Biochemist: The target is a PaaI family thioesterase, with this sequence: MSAPTSAAADWLGIEVSSAAGGEATLEMPTRPEMGNRAQVVHGGFIALLADSAMGRAMSTLLPEGERHFSFDLKMSFIATARIGERLRGVARVLHRGRRTGVAECRVEGEDGRLVATSTATFIVFLPSKDS

The starting minibinder is: SSREDFEIIKAGLKNSKREQRENGKSPNQKAVLAITIGKFQEAIDELEKVADDPELMQEVKDLREELKSLA

Structure prediction before any mutation:
């Protein structure tokens, strides 16, 4: 069980396409509320997709009871995304230490165009002593 | 240990402060900053729950105050 920000992810309509082995692919539809007047998706939504994908990838490597929290989220915005596209966040864990993890994510448009790249560092809180 | 967790989060915050001072703040990067602040807050909240050493607890409080400078 990861420490979800899942209420926001659920509200955004983020869906998990696959998640296993330190990898995850998530998809997010884009709605008019996510864009500006030129129908360009605000980068905050792109960043939330990336963070969610990296968190899900991290979750595949952790047993239940170990919680993880990302921090140090970094984004490079490469190309614009337009409202109506279904965006894909393709994430993988690059490093899994005892108490930390590092993951990366590519955010792709429907045509495979690179929209953004991201990295994040995770802290893993081990479960407390058994009851 | 909770000390190890604290040191990891503290180092992460230091790096994020350096990067934010060096970068311009486009609207997209301002959104990333807002998300980053929230993520640090969540991690510090969890650390506070598991820290049981009074000196560490005070250091965690100081770290939370330091987080305010990132905004």
């Amino acid at each position: 069980m990861s420490a979800p920000t899942s209420a926001a992810a659920d509200w955004l309509g983020i869906e998990v396409s696959s998640a296993a082995g330190g990898e995850a692919t998530l998809e997010m539809p884009t709605r008019p509320e996510m864009g500006n007047r030129a129908q360009v998706v605000h980068g905050g939504f792109i960043a939330l997709l990336a963070d969610s994908a990296m968190g899900r990838a991290m979750s595949t490597l952790l047993p239940e009871g170990e919680r993880h929290f990302s921090f140090d989220l970094k984004m490079s915005f490469i190309a614009t995304a337009r409202i109506g596209e279904r965006l894909r966040g393709v994430a993988r864990v690059l490093h899994r230490g005892r108490r930390t993890g590092v993951a990366e994510c590519r955010v792709e448009g429907e045509d495979g165009r690179l929209v953004a790249t991201s990295t994040a560092t995770f802290i893993v809180f081990l479960p407390s002593k058994d009851s | 240990s909770s000390r190890e967790d604290f040191e990891i989060i503290k180092a992460g915050l230091k790096n994020s402060k350096r990067e934010q001072r060096e970068n311009g703040k486009s609207p997209n990067q301002k959104a990333v900053l807002a998300i980053t602040i929230g993520k640090f807050q969540e991690a510090i909240d969890e650390l506070e729950k598991v820290a049981d050493d009074p000196e560490l607890m005070q250091e965690v409080k100081d770290l939370r105050e330091e987080l305010k400078s990132l905004a």

Structural biologist: All the structures and binding outcomes here are computed, not measured.

Biochemist: The first trial gives the binder methionine in place of Glu4 and histidine in place of Glu46. Is complex formation favoured or disfavoured?

Structural biologist: Neither, as predicted, so the starting design remains the running best. Position 4, in the first helix, loses salt bridges to the target's Arg98 and Arg99. Position 46, in the second, loses one to Arg67 and its packing against Phe69. New packing by the binder's Ile9 and Ala43 may compensate.

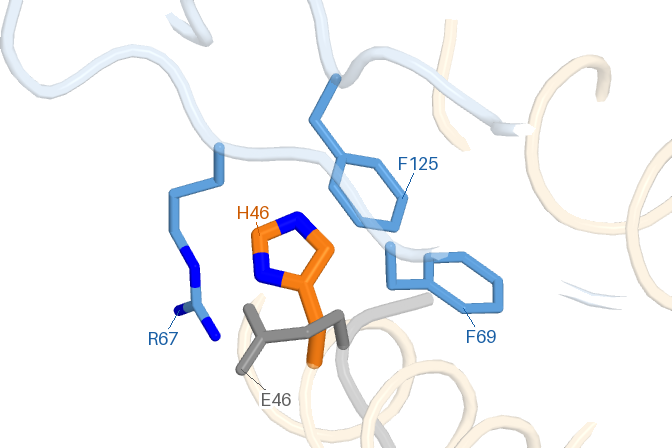
Histidine in place of Glu46 beside the target's Arg67, Phe69 and Phe125, with old side chain gray, new orange and target residues blue. Each close-up shows one of several predicted models, with close polar atoms joined by dashes; the discussion ignores those that don't recur across predictions.

Biochemist: What happens to binding with tyrosine in place of Glu19?

Structural biologist: Predicted binding increases, making this the running best. Glutamate pairs with the target's Lys74 but lies near its negatively charged Asp72. Tyrosine probably relieves that repulsion, while still packing against Lys74 and adding a hydrogen bond to the Met75 backbone.

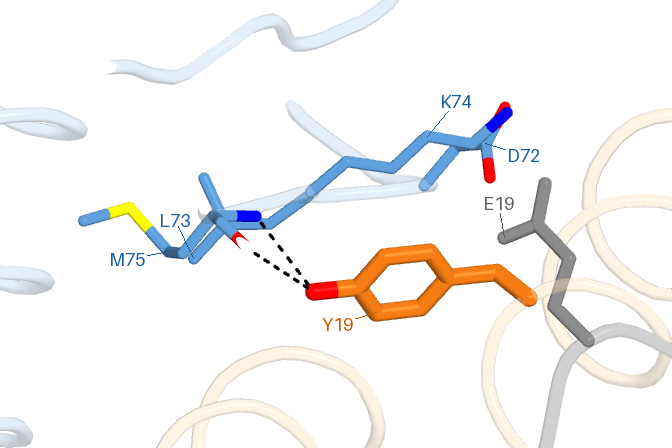
Tyrosine in place of Glu19, with the target's Asp72, Lys74 and Met75.

Biochemist: Should leucine in place of Ile8 go into affinity maturation?

Structural biologist: No; it is predicted to undermine binding. Isoleucine nestles against the target's Phe71, Arg99, Thr100 and Ile123. Leucine keeps only the last two, and the binder's Glu4 also loses Arg99. The two side chains are equal in size, so shape seems to matter.

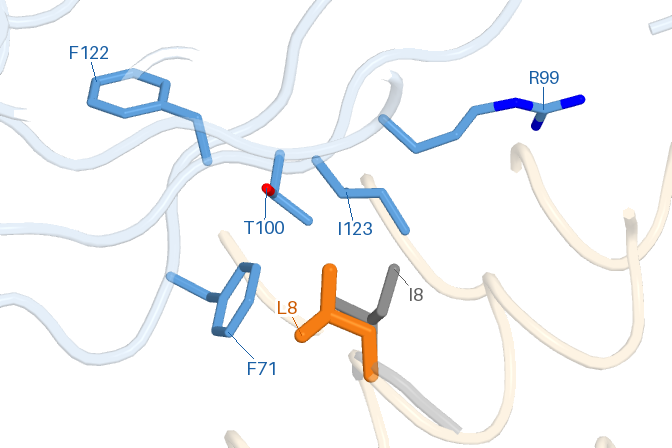
Leucine in place of Ile8, among the target's Phe71, Arg99, Thr100 and Ile123.

Biochemist: Does phenylalanine in place of Asn28 favour the complex?

Structural biologist: It is strongly disfavoured in the prediction, which cannot place the binder reliably. Asparagine hydrogen-bonds to the backbone of the target's Gly43 and rests against Phe77. Phenylalanine cannot make that bond and may be too bulky.

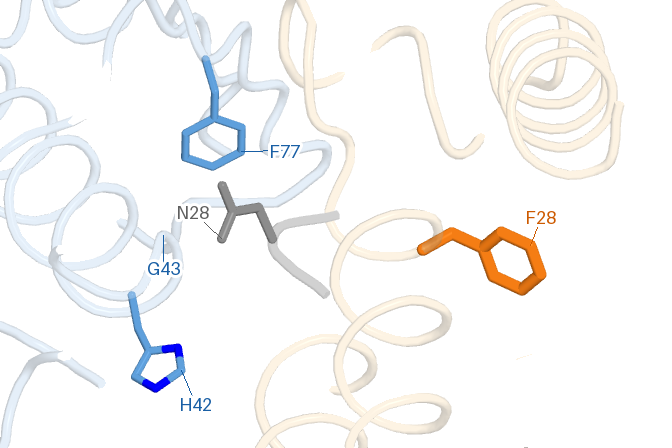
Phenylalanine in place of Asn28, overlaid on the earlier pose near the target's His42, Gly43 and Phe77.

Biochemist: How does binding respond to serine in place of Val32 and lysine in place of Glu46?

Structural biologist: Predicted binding falls sharply. Valine touches the target's Leu73, Met75 and Phe77, whereas small, polar serine reaches only Met75. Lysine turns the salt bridge with the target's Arg67 into a meeting of like charges. Either edit could be responsible.

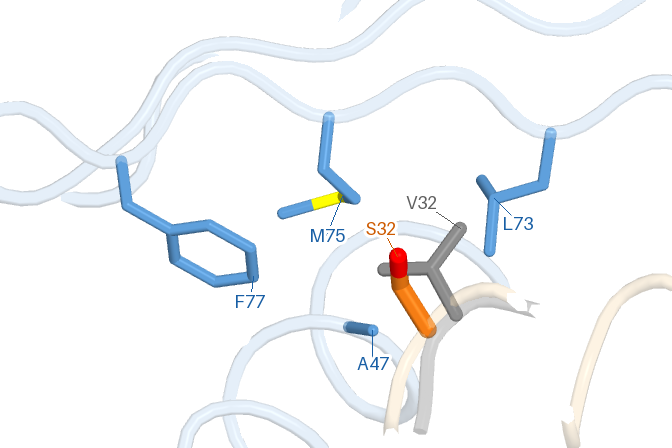
Serine in place of Val32, facing the target's Leu73, Met75 and Phe77.

Biochemist: Is tyrosine in place of Gln20 worth carrying forward?

Structural biologist: Yes; it boosts predicted binding and joins the running best. Glutamine has no lasting contact, but tyrosine reaches the backbone of the target's Leu73 with a hydrogen bond. The binder's Thr36 gains one there too, although Tyr19 loses its bond to the target's Met75. This strand apparently offers backbone groups to polar partners.

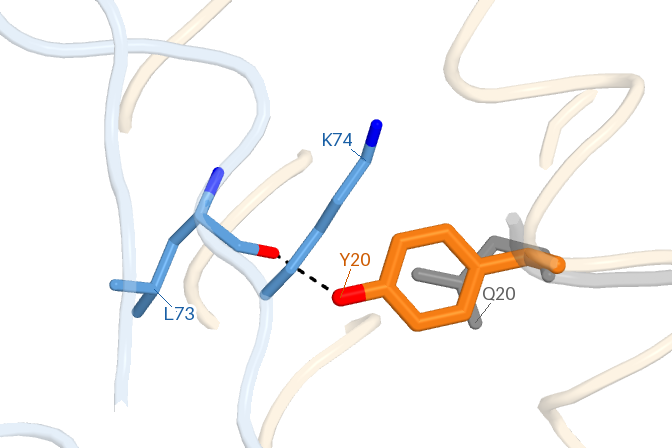
Tyrosine in place of Gln20, beside the target's Leu73 and Lys74.

Biochemist: Is the complex favoured by methionine in place of both Ile8 and Phe40, plus phenylalanine in place of Leu47?

Structural biologist: It is predicted to be disfavoured. Position 8 loses the target's Ile123, position 40 loses Asp72, and position 47 simply keeps Phe125. Flexible methionines may fit less snugly, but no edit can be singled out.

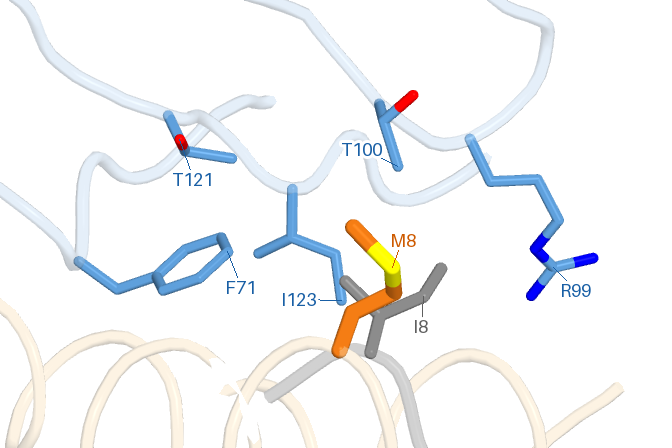
Methionine in place of Ile8, near the target's Phe71, Thr100 and Ile123.

Biochemist: What do tyrosine in place of Thr36 and lysine in place of Glu42 do to binding?

Structural biologist: Modelled binding decreases greatly. Threonine's hydrogen bond to the target's Leu73 backbone gives way to a ring lying against Asp72, perhaps too large for the spot. Position 42 loses only a faint contact with the target's Phe69, though the charge reversal could also matter.

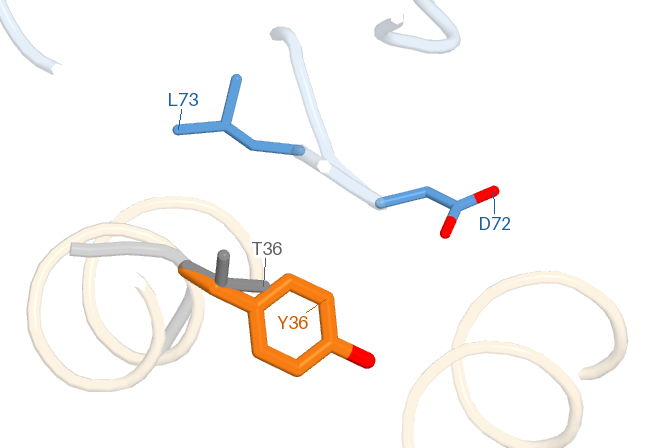
Tyrosine in place of Thr36, by the target's Asp72 and Leu73.

Biochemist: Should glycine in place of Asp5 and tryptophan in place of Tyr19 go forward?

Structural biologist: Yes; predicted binding improves, and both enter the running best. The contacts don't explain why. Glycine gives up a salt bridge to the target's Arg99 and most of the packing on Ile123 and Phe125. Tryptophan lies against Lys74 as tyrosine does, possibly covering it better.

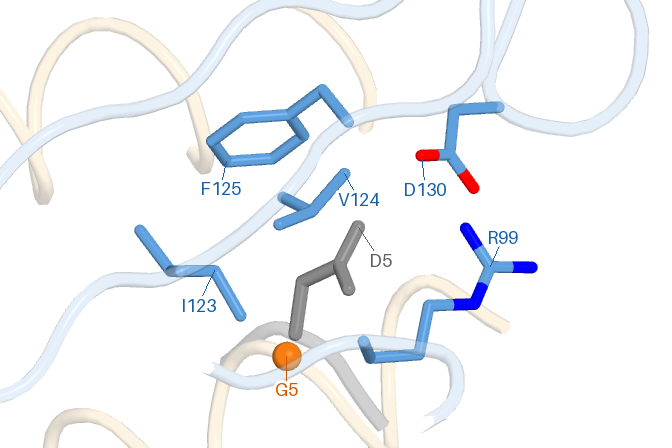
Glycine in place of Asp5, opposite the target's Arg99, Ile123 and Phe125.

Biochemist: Take glutamine in place of Glu4, threonine in place of Ser16 and phenylalanine in place of Leu47. Favoured or disfavoured?

Structural biologist: Disfavoured, by prediction. Glutamine loses the target's Arg98 and Arg99, threonine loses serine's hydrogen bond to Asp72, and position 47 only grazes Phe125 either way. The lost polar contacts are plausible causes, but their effects cannot be separated.

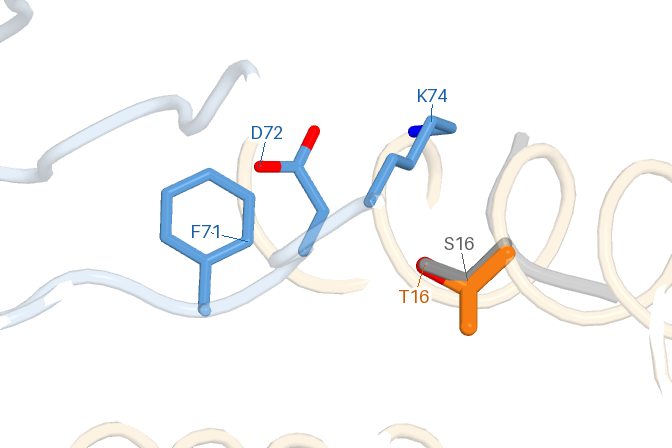
Threonine in place of Ser16, near the target's Phe71, Asp72 and Lys74.

Biochemist: What happens with aspartate in place of Ser2, threonine in place of Ser26 and isoleucine in place of Ala43?

Structural biologist: Predicted binding increases, and the running best takes all three. Aspartate, in the opening loop, adds a salt bridge to the target's Arg99. Isoleucine packs against the target's Phe69, Phe71, Ile123 and Phe125, a hydrophobic patch that alanine scarcely reaches. Position 26 makes no stable contact before or after. The other two edits look likelier to help, though neither is tested alone.

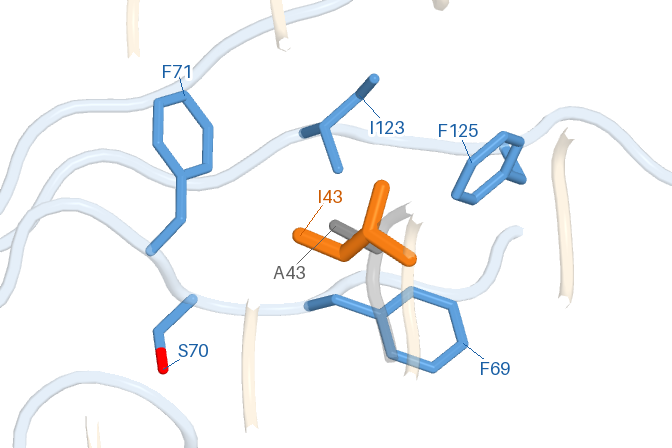
Isoleucine in place of Ala43, amid the target's Phe69, Phe71, Ile123 and Phe125.

Biochemist: Would you advance serine in place of Asp2, asparagine in place of Ala31 and leucine in place of Phe40?

Structural biologist: No; together they severely undermine predicted binding. The target's Arg99 loses its salt bridges to binder positions 2 and 4, and the binder's Ser16 lets go of the target's Asp72. Asparagine presses against the target's Gly44, which alanine only brushes, while leucine retains Phe71. The blame could be shared.

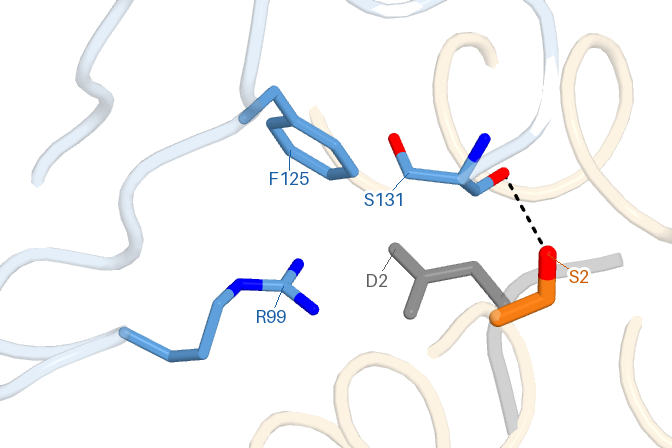
Serine in place of Asp2, with the target's Arg99 and Ser131.

Biochemist: Do isoleucine in place of Asp2 and leucine in place of Tyr20 favour complex formation?

Structural biologist: They heavily disfavour it in the model. The salt bridge to the target's Arg99 and the hydrogen bond to its Leu73 backbone both vanish. Neither hydrocarbon side chain can make such bonds, and neither finds steady packing instead.

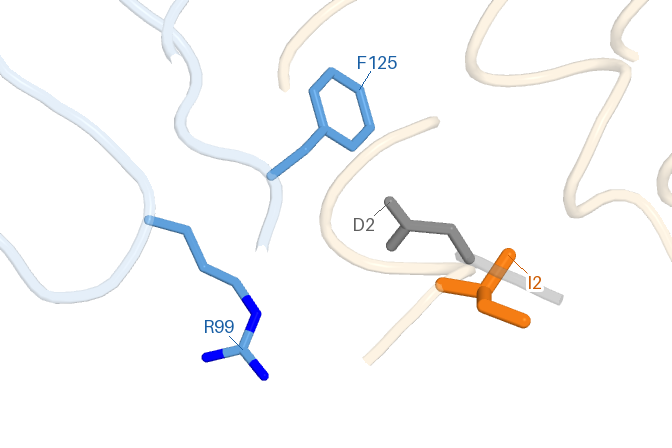
Isoleucine in place of Asp2, near the target's Arg99 and Phe125.

Biochemist: Where does binding go with aspartate in place of Glu4 and glutamate in place of Lys39?

Structural biologist: Predicted binding stays about level, so the running best stands. Shorter aspartate loses the salt bridges to the target's Arg98 and Arg99. Glutamate faces a like charge at the target's Asp51, lysine's salt-bridge partner, but keeps the hydrogen bond to Ser70 and packs on Ser70 and Phe71. That packing, with new bonds from the binder's Thr36 to the target backbone, may offset the losses.

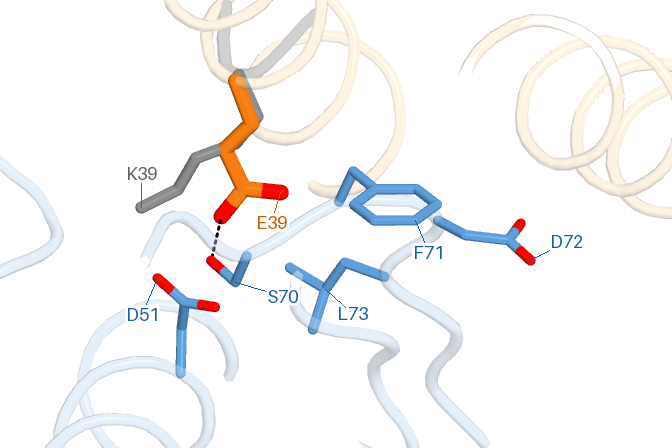
Glutamate in place of Lys39, beside the target's Asp51, Ser70 and Phe71.

Biochemist: Do serine in place of Asp2 and leucine in place of Val32 belong in affinity maturation?

Structural biologist: No; expected binding is far weaker. Serine forfeits the salt bridge to the target's Arg99. Leucine keeps the target's Leu73 and Met75 but trades Phe77 for Lys74, suggesting a poorer fit. Either loss might account for it.

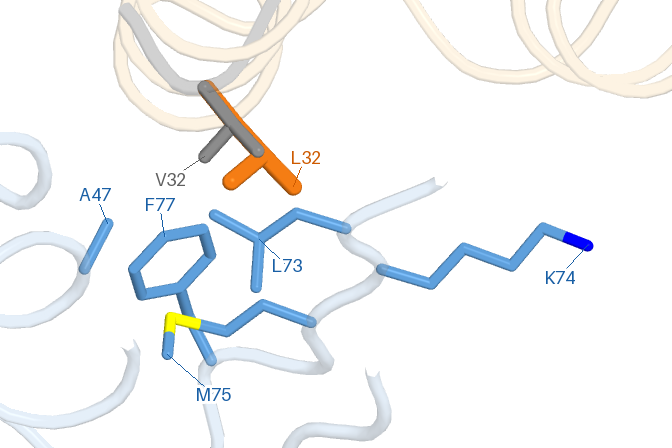
Leucine in place of Val32, with the target's Leu73, Lys74, Met75 and Phe77.

Biochemist: Is the complex favoured with lysine in place of Gly12, methionine in place of Ser16 and leucine in place of Pro27?

Structural biologist: It is predicted to be greatly disfavoured, even though lysine packs on the target's Phe71 and forms a salt bridge with Asp72. Methionine loses serine's hydrogen bond to that aspartate, and leucine merely skims the target's His42. A long side chain replacing glycine may crowd the interface, but this trial cannot establish that.

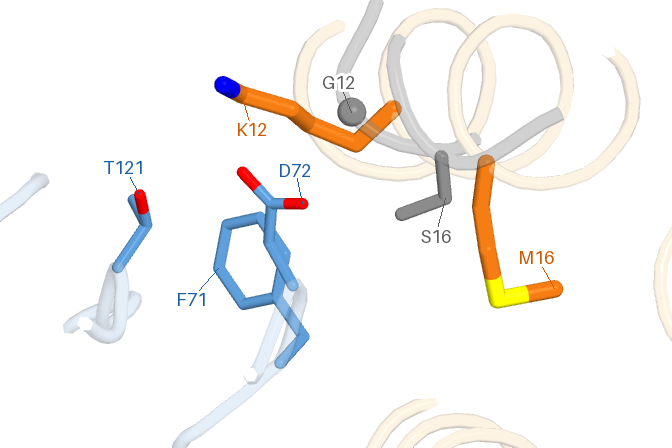
Lysine in place of Gly12 and methionine in place of Ser16, by the target's Phe71 and Asp72.

Biochemist: How does binding change with glutamine in place of Gly5 and methionine in place of Val32?

Structural biologist: Predicted binding drops steeply despite added contacts. Glutamine hydrogen-bonds to the target's Arg99 and Val124 backbone, and methionine adds Ala47 and Lys74 to valine's partners. Meanwhile the binder's Glu4 loses both its salt bridges. Those are dispensable in some other variants, so crowding by the larger side chains may contribute.

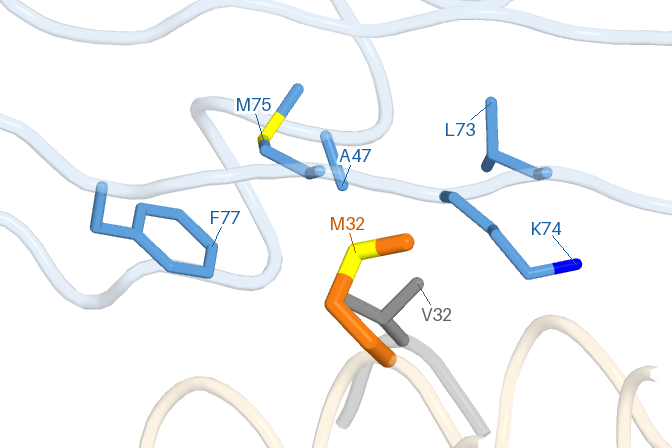
Methionine in place of Val32, among the target's Ala47, Leu73, Lys74, Met75 and Phe77.

Biochemist: Should methionine in place of Ile9 go forward?

Structural biologist: It is optional; predicted binding is essentially unaffected, and the running best keeps isoleucine. Both pack against the target's Phe71 and Ile123, so either hydrophobic shape seems to serve.

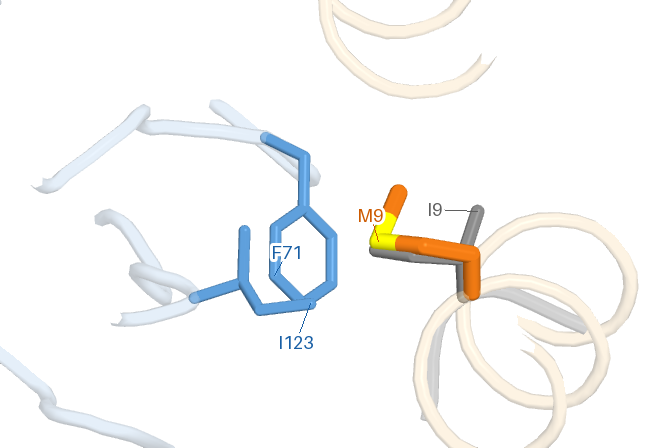
Methionine in place of Ile9, against the target's Phe71 and Ile123.

Biochemist: Which design is best overall?

Structural biologist: The one carrying Asp2, Gly5, Trp19, Tyr20, Thr26 and Ile43. It is predicted to bind far better than the start, with a confidently modelled interface. Its sequence is: SDREGFEIIKAGLKNSKRWYRENGKTPNQKAVLAITIGKFQEIIDELEKVADDPELMQEVKDLREELKSLA

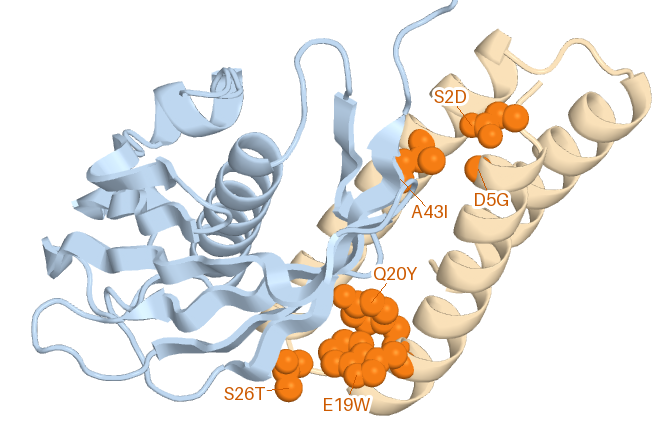
The final complex, with target pale blue, binder pale orange and side chains that differ from the start as orange spheres.

Biochemist: So what does this target want from a binder?

Structural biologist: The predictions favour closely fitted hydrophobic side chains. The binder's Ile8, Ile9, Phe40 and Ile43 cover the patch around the target's Phe71 and Ile123, and Val32 meets the target's Leu73, Met75 and Phe77. Position 9 accepts methionine, whereas position 8 prefers isoleucine.

Around that core, they favour an aromatic at binder position 19 against the target's Lys74, and hydrogen bonds from the binder's Ser16, Tyr20 and Asn28 to the target's Asp72, Leu73 backbone and Gly43 backbone, respectively. An acid at position 2 appears to suit the target's Arg99, while the salt bridges from the binder's Glu4, Lys39 and Glu46 look more negotiable.

They argue against leucine at binder position 8, phenylalanine at 28, and an acid at 19 beside the target's Asp72. More tentatively, because these edits only come in combination, they discourage replacing Asp2, Ser16 or Val32, putting lysine at 46, or adding bulk at 5, 12 or 36.